Design review of a nanobody against an archaeal CoA-binding protein

The site on this CoA-binding protein from a Candidatus Bathyarchaeota archaeon posed a mixed chemical problem. A loop presented proline and phenylalanine among charged side chains and backbone carbonyls, so a binder had to cover a greasy patch while satisfying its polar surroundings.

Target sequence: MLKLNQNNLEEILTTCKTVAIVGVSRNPSKDSYRVAEYLKKQAFYIVPINPFVDEVLGEKSYGSLLDIPAEVQETIKIVDVFRPSDDVPSIVEQGIQLKKLHGVLKVVWMQLGIVNEQAAEKARNAGLTVVMDKCMMQEHQHLFGSQ

Starting nanobody: QVQLQESGGGLVQAGGSLTLSCAVSGLTPSITYLGWFRQAPGKEREFVAAIQISNGILYYTDSVKGRFTISRDNAKNTVFLQMNSLKPEDTAVYYCAAIGFIRGRSSRSTERYRYWGQGTQVTVSS

In silico complex, binder last:
């Protein structure tokens, strides 16, 4: 079983700058909003996925990964998941479809408290890197934040 | 074409329960979510709960988790919102909603559209 190390996370966060954020909230007090806001300030391009709001942080929100226009889909390197662990399999299936369609998606990232090993294995078998139970903001701050 | 008719609203004391119903007709394949929004006086309409039609995944806004349950009777095309442990801040007009996504003329866009019922008033007294 391969474990991601600090150099692998650093490479991901340096080279994968377009992130679809599934389950992102419009509410500034929620972790998903704060992480999305942080990433946008760090020059990531965010693509919000929330079927129930029109925009998050000035970016159009889409109903699902597959509802994103194709020319945007082909830029997405990371699928960042802020949904309950039981919802992850459906999201991973859509991520696998994005990789099959465009060949660009590299990473499925499950945020803190979100773990689904069966979905993770399916994603890995499709050639995706999986990060589980980690916050993209915290890992980015750890690796690149001022000391 | 898509028609939504809410029922079940009313006056209830804090801590009480209420079940809202929505009769749905005219669904098209592009409708992917059925659910509930609400609008309190002086506020914008906000999301409450939804069911994704294709897979049954449920969505709730944080303030109603553990208190509200959304469900659907597929045979009768009826969506329900069971509201328990009601609070005065739940007072609002509740709208049944159908949400769809249609790909535009080019592959460059997918447009969200929404259908609404006329709404049903829920008033929670303290």
């Amino acid at each position: 079983m391969l474990k991601l190390n600090q150099n692998n996370l650093e490479e991901i966060l340096t080279t994968c700058k377009t992130v679809a954020i599934v389950g992102v909230s419009r509410n500034p007090s929620k972790d998903s909003y704060r992480v999305a806001e942080y990433l946008k300030k760090q020059a990531f391009y965010i693509v919000p996925i929330n079927p129930f709001v029109d925009e998050v942080l000035g970016e159009k929100s889409y109903g699902s990964l597959l509802d994103i226009p194709a020319e945007v889909q082909e830029t997405i390197k990371i699928v960042d998941v802020f949904r309950p662990s039981d919802d992850v399999p459906s999201i991973v299936e859509q991520g696998i479809q994005l990789k099959k369609l465009h060949g660009v998606l590299k990473v499925v990232w499950m945020q803190l408290g979100i773990v689904n090993e069966q979905a993770a294995e399916k994603a890995r078998n499709a050639g995706l890197t999986v990060v589980m139970d980690k916050c993209m903001m915290q890992e980015h701050q750890h690796l690149f934040g001022s000391q | 074409q898509v028609q939504l008719q809410e029922s079940g609203g009313g006056l209830v004391q804090a801590g009480g329960s209420l079940t809202l119903s929505c009769a749905v007709s005219g669904l098209t394949p592009s409708i992917t979510y059925l659910g509930w929004f609400r609008q309190a006086p002086g506020k914008e309409r906000e999301f409450v709960a939804a069911i994704q039609i294709s897979n049954g995944i449920l969505y709730y806004t944080d303030s109603v988790k553990g208190r509200f349950t959304i469900s659907r009777d597929n045979a009768k095309n009826t969506v329900f919102l069971q509201m328990n442990s009601l609070k005065p801040e739940d007072t609002a007009v509740y709208y049944c909603a159908a949400i769809g996504f249609i790909r535009g003329r080019s592959s460059r866009s997918t447009e969200r559209y929404r259908y609404w019922g006329q709404g049903t008033q829920v008033t929670v007294s303290s």

All structures and binding outcomes here were computed, and none was measured. Numbering is sequential along each chain, not an antibody scheme. Residues are the binder's unless marked as the target's. Each step applied several replacements to the reference, the best design so far.

Step 1 made Y33K, I57Q and I99S. Y33 in CDR1 had rested on target P51 and F52 and hydrogen-bonded to the target G63 backbone. I99 in CDR3 also met that phenylalanine, while I57 in CDR2 was peripheral. Predicted affinity was much lower, and no reliable binding arrangement emerged. Polar side chains probably made a poor cover for the hydrophobic patch.

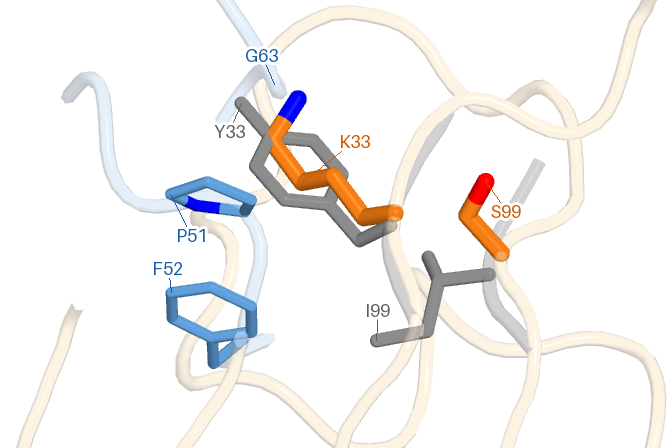
Y33K and I99S beside target P51, F52 and G63, with old side chains gray, new ones orange and target residues blue. Only one of the repeated predictions is pictured each time, with dashes for its possible hydrogen bonds; the text follows the consensus of the predictions, so the two can differ.

Step 2 combined L58Q, F101E and S107Y. L58 had formed a backbone hydrogen bond to target R83, F101 had lain against target P51, G63 and D67, and S107 had paired backbones with target A70. Predicted affinity fell sharply, leaving the complex uncertain. Glutamate may have both sacrificed ring packing and repelled target D67.

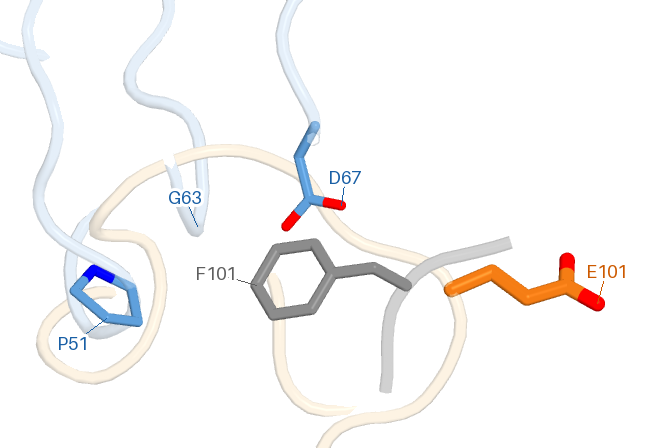
F101E near target P51, G63 and D67.

Step 3 paired L58Q with R108Y and R112V in CDR3. R108 had formed a salt bridge with target E71. R112 had bridged to target D54 and hydrogen-bonded to the backbone of target N50, P51, V53 and S61. The variant had far lower predicted affinity and could not be placed with confidence. Valine, short and without side-chain donors, presumably left that polar pocket unsatisfied.

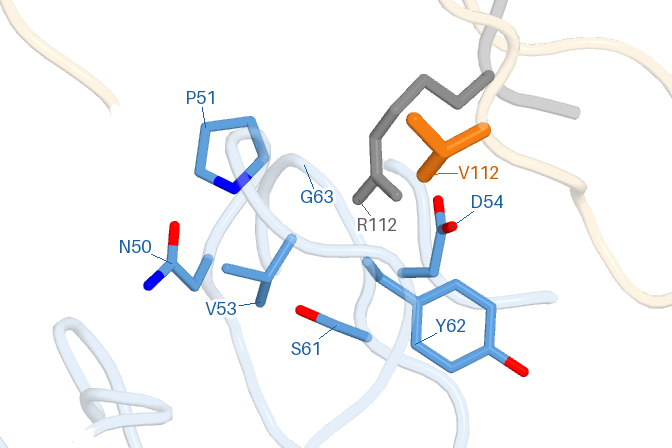
R112V with target N50, P51, V53, D54 and S61.

Step 4 tried Y33V, Y59E and T110Y. Both tyrosines had contacted target F52, Y59 from CDR2, and T110 had sat against target D67, with hydrogen bonds to it and to target K60. Predicted affinity was much lower, with no dependable model of the complex. Lost aromatic cover or crowding at position 110 could have been responsible.

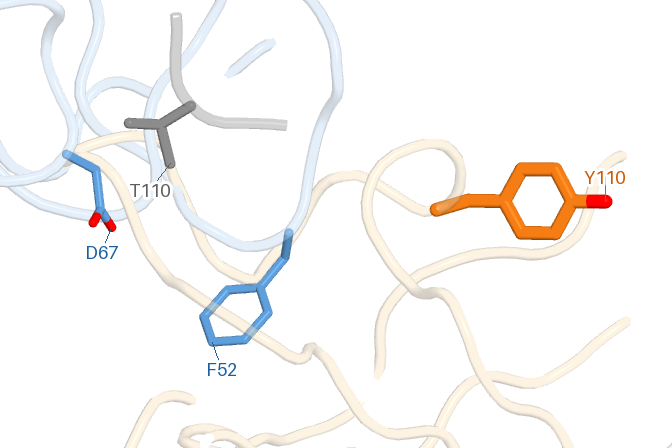
T110Y near target F52 and D67.

Step 5 introduced S107V, E111Q and R114Y. Along CDR3, S107 had bonded to the target A70 backbone, while E111 and R114 had formed salt bridges with target K60 and D54, respectively. A large drop in predicted affinity followed, and the binding mode was unresolved. Removing these charge pairs together may have loosened the loop.

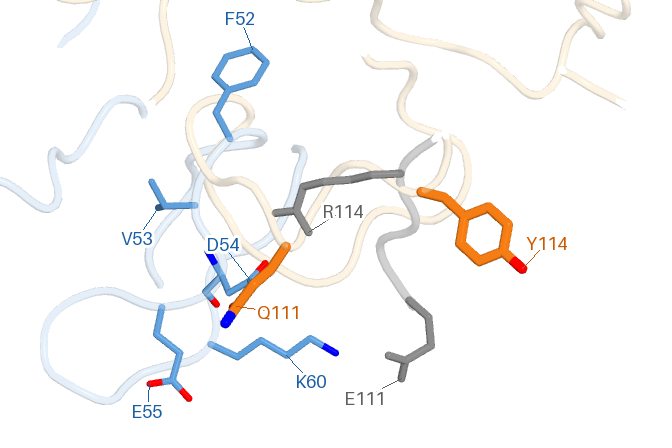
R114Y and E111Q with target D54 and K60.

Step 6 made Y33E, Y59F and R112A. The tyrosines had flanked target F52, and R112 had engaged target D54 and the nearby backbone. Predicted affinity came out far lower, without a credible placement. Y59F was conservative, so the charge at position 33 and the shortening at 112 were likelier causes.

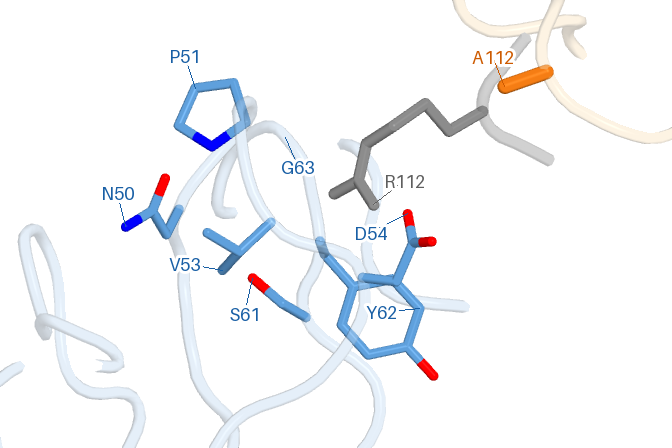
R112A with target N50, P51, V53, D54 and S61.

Step 7 combined Y59N, F101W and T110Y. The old residues had leaned on target F52 and R83, target P51, and target D67, respectively. Predicted affinity was much lower, and no arrangement could be trusted. Asparagine offered less packing surface, and the larger rings may not have fitted.

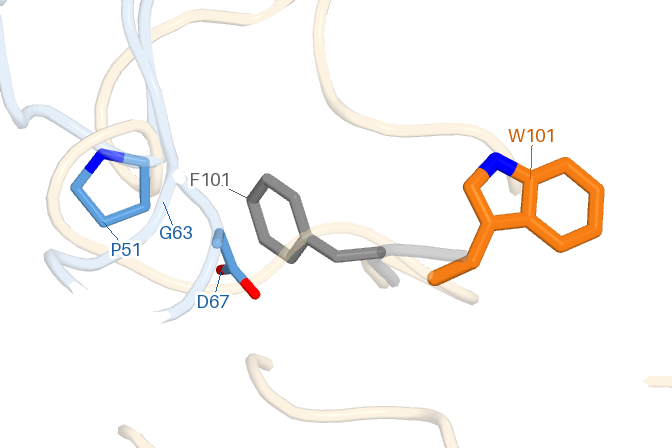
F101W near target P51, G63 and D67.

Step 8 made S109G, T110A and R114W. S109 had only brushed target P69, T110 had bonded to target K60 and D67, and R114 had paired with target D54. Predicted affinity was much higher, and this became the reference. G109 grazed target D67, I68 and P69, while A110 stayed against target D67 through a backbone-to-backbone hydrogen bond. W114 scarcely reached target D54, and R112 lost its bond to target N50. Smaller residues may have let the loop settle, though the contacts did not explain so large a gain.

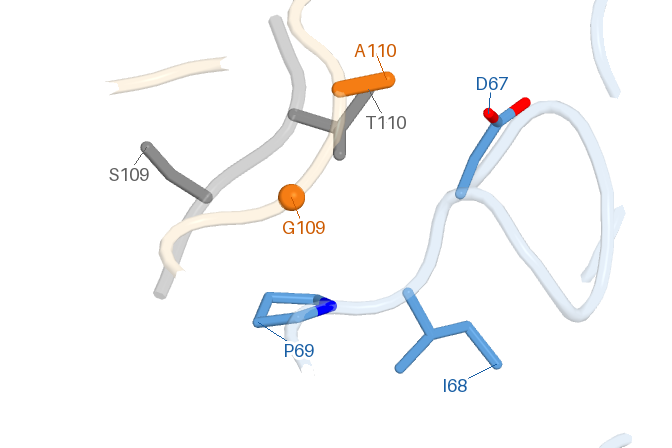
T110A and S109G beside target D67, I68 and P69.

Step 9 tried A50G, I57W and R112G. A50 had touched target F52, I57 now rested on target D87, and R112 still engaged target D54 and the surrounding backbone. Predicted affinity dropped steeply, and the docking was uncertain. The glycines probably left gaps at both the hydrophobic patch and the polar pocket.

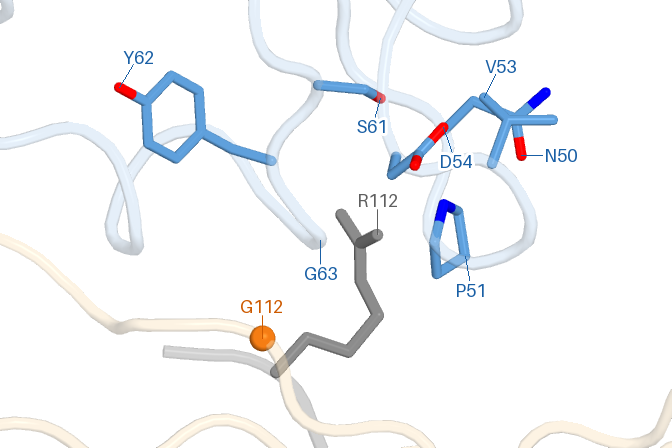
R112G with target P51, V53, D54 and S61.

Step 10 introduced Y33V, F101H and S107H. Y33 and F101 had shared target P51, and S107 had bonded to target A70 and E71. The result was far lower predicted affinity, with no convincing complex. A smaller side chain and a more polar ring plausibly weakened the packing around the proline.

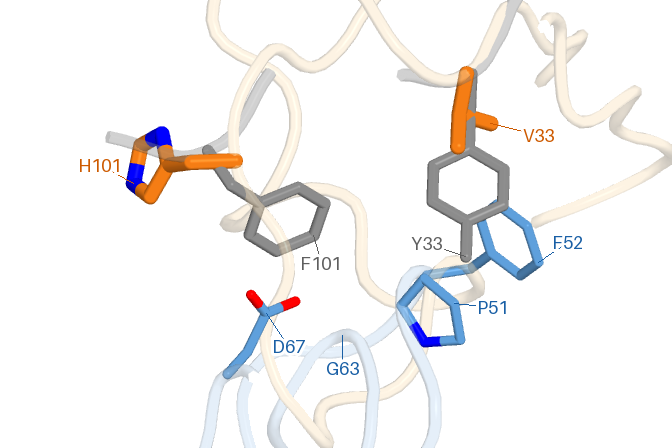
F101H and Y33V near target P51, F52, G63 and D67.

Step 11 made S106R, R112K and W114Y. S106 had made no lasting contact, R112 had filled its polar pocket, and W114 had skimmed target D54. Predicted affinity was lower. K112 kept the salt bridge and the bonds to target P51 and V53 but missed target S61. Y114 touched the target only lightly, and R106 found no partner. Lysine's amine seemed a partial substitute for arginine's broader guanidinium group.

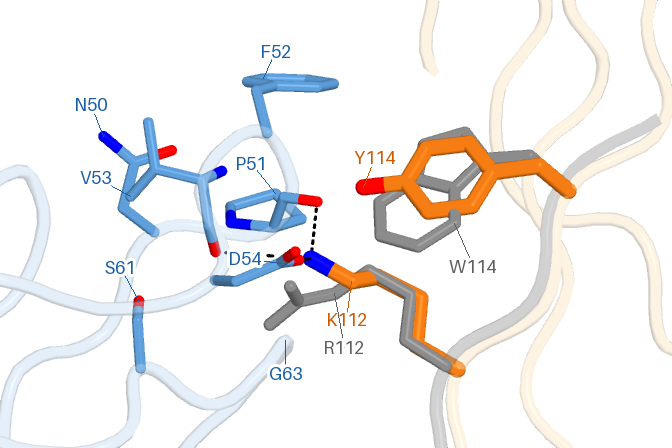
R112K and W114Y with target P51, F52, V53, D54 and S61.

Step 12 combined Q52K in CDR2 with S107T and R108G. Q52 had lacked a steady contact, S107 had bonded to target A70 and E71, and R108 by now only grazed target P69. Predicted affinity was higher, making this the reference. K52 stayed clear, T107 kept only the backbone bond, and G108 lay lightly against target L66, I68 and P69. Elsewhere, framework E44 gained a salt bridge with target R26, R103 gained one with target D67, and R112 recovered target N50. Glycine may have helped the loop adjust.

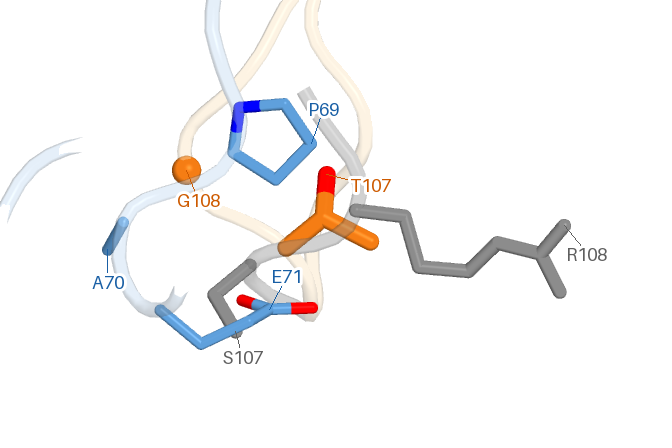
S107T and R108G beside target P69, A70 and E71.

Step 13 tried Y33R, F101W and R103S. The aromatic residues had covered target P51, and R103 had engaged target D67 and the target L66 backbone. Predicted affinity was much lower, and no placement was reliable. Disturbed ring packing and the lost salt bridge were both plausible causes.

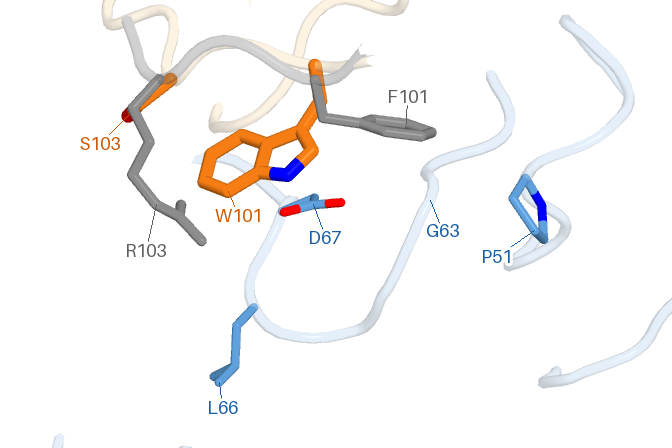
F101W and R103S near target P51, G63, L66 and D67.

Step 14 made Y59A, R103V and G108A. Y59 had pressed on target F52 and R83, R103 had held target L66 and D67, and G108 had brushed target P69. Predicted affinity fell a long way. The binder shifted, none of the new residues made steady contact, and the links to target R26, K60 and A70 disappeared. Removing supports from both CDR2 and CDR3 may have let it slip.

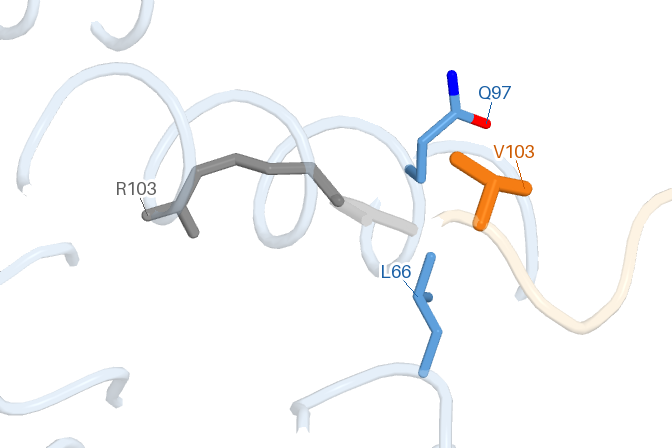
R103V with target L66 and Q97.

Step 15 introduced I57N, G104N and R105E, at positions then without steady target contact. Predicted affinity was higher, and the variant became the reference. The new residues also stayed off the target, while T107 gained packing on target P69 and R112 lost its bond to target P51. Any benefit was probably indirect, through loop shape or overall charge.

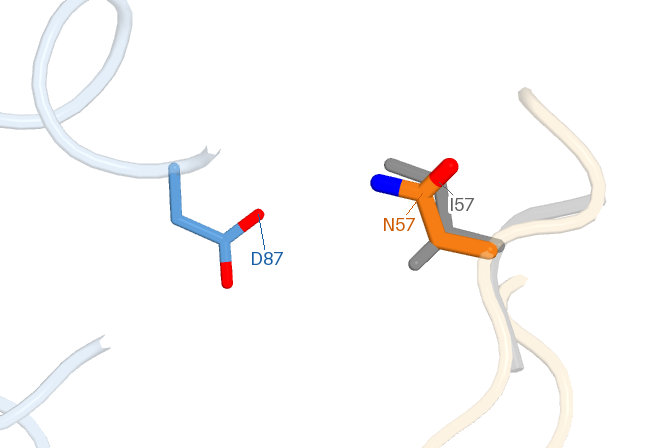
I57N with target D87.

Step 16 combined Y33H, G109S and W114Y. Y33 had covered target P51 and F52, and G109 had skimmed target L66 through P69. W114 by now lay against target F52, V53 and D54, hydrogen-bonding to the last. Predicted affinity was far lower, with no secure binding mode. Smaller rings may have exposed the patch, or serine may have constrained the loop.

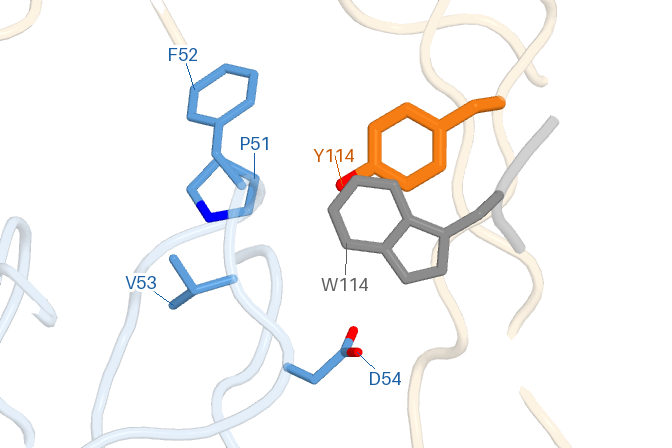
W114Y near target P51, F52, V53 and D54.

The best design came from step 15, with a confidently modelled interface and much higher predicted affinity than the start. It carried Q52K, I57N, G104N, R105E, S107T, R108G, S109G, T110A and R114W.

Final nanobody: QVQLQESGGGLVQAGGSLTLSCAVSGLTPSITYLGWFRQAPGKEREFVAAIKISNGNLYYTDSVKGRFTISRDNAKNTVFLQMNSLKPEDTAVYYCAAIGFIRNESTGGAERYWYWGQGTQVTVSS

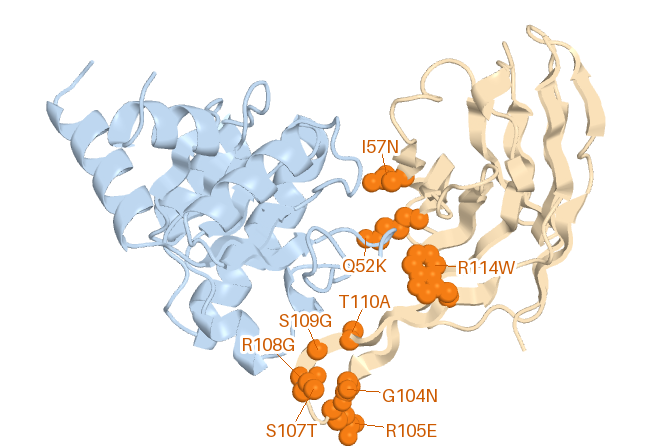
The final complex, with the target pale blue, the binder pale orange and side chains that differ from the start as orange spheres.

No replacement was tested alone, so these preferences remain inferences. The predictions favored enclosing target F52 with Y33, F37, F47, A50, Y59, I99 and W114, and covering target P51 with Y33 and F101. They favored arginine at 112 for target D54 and the nearby backbone, and acidic residues at 44, 62 and 111 facing target R26, K30 and K60. Along target D67 to A70, they favored backbone hydrogen bonds from T107 and A110, with glycines between. Every variant that altered Y33, Y59, F101 or R112 had lower predicted affinity, as did those with a ring at 107 or 110. The predictions therefore argued against added bulk in that stretch, a shorter side chain at 112, and charges or gaps over the hydrophobic patch.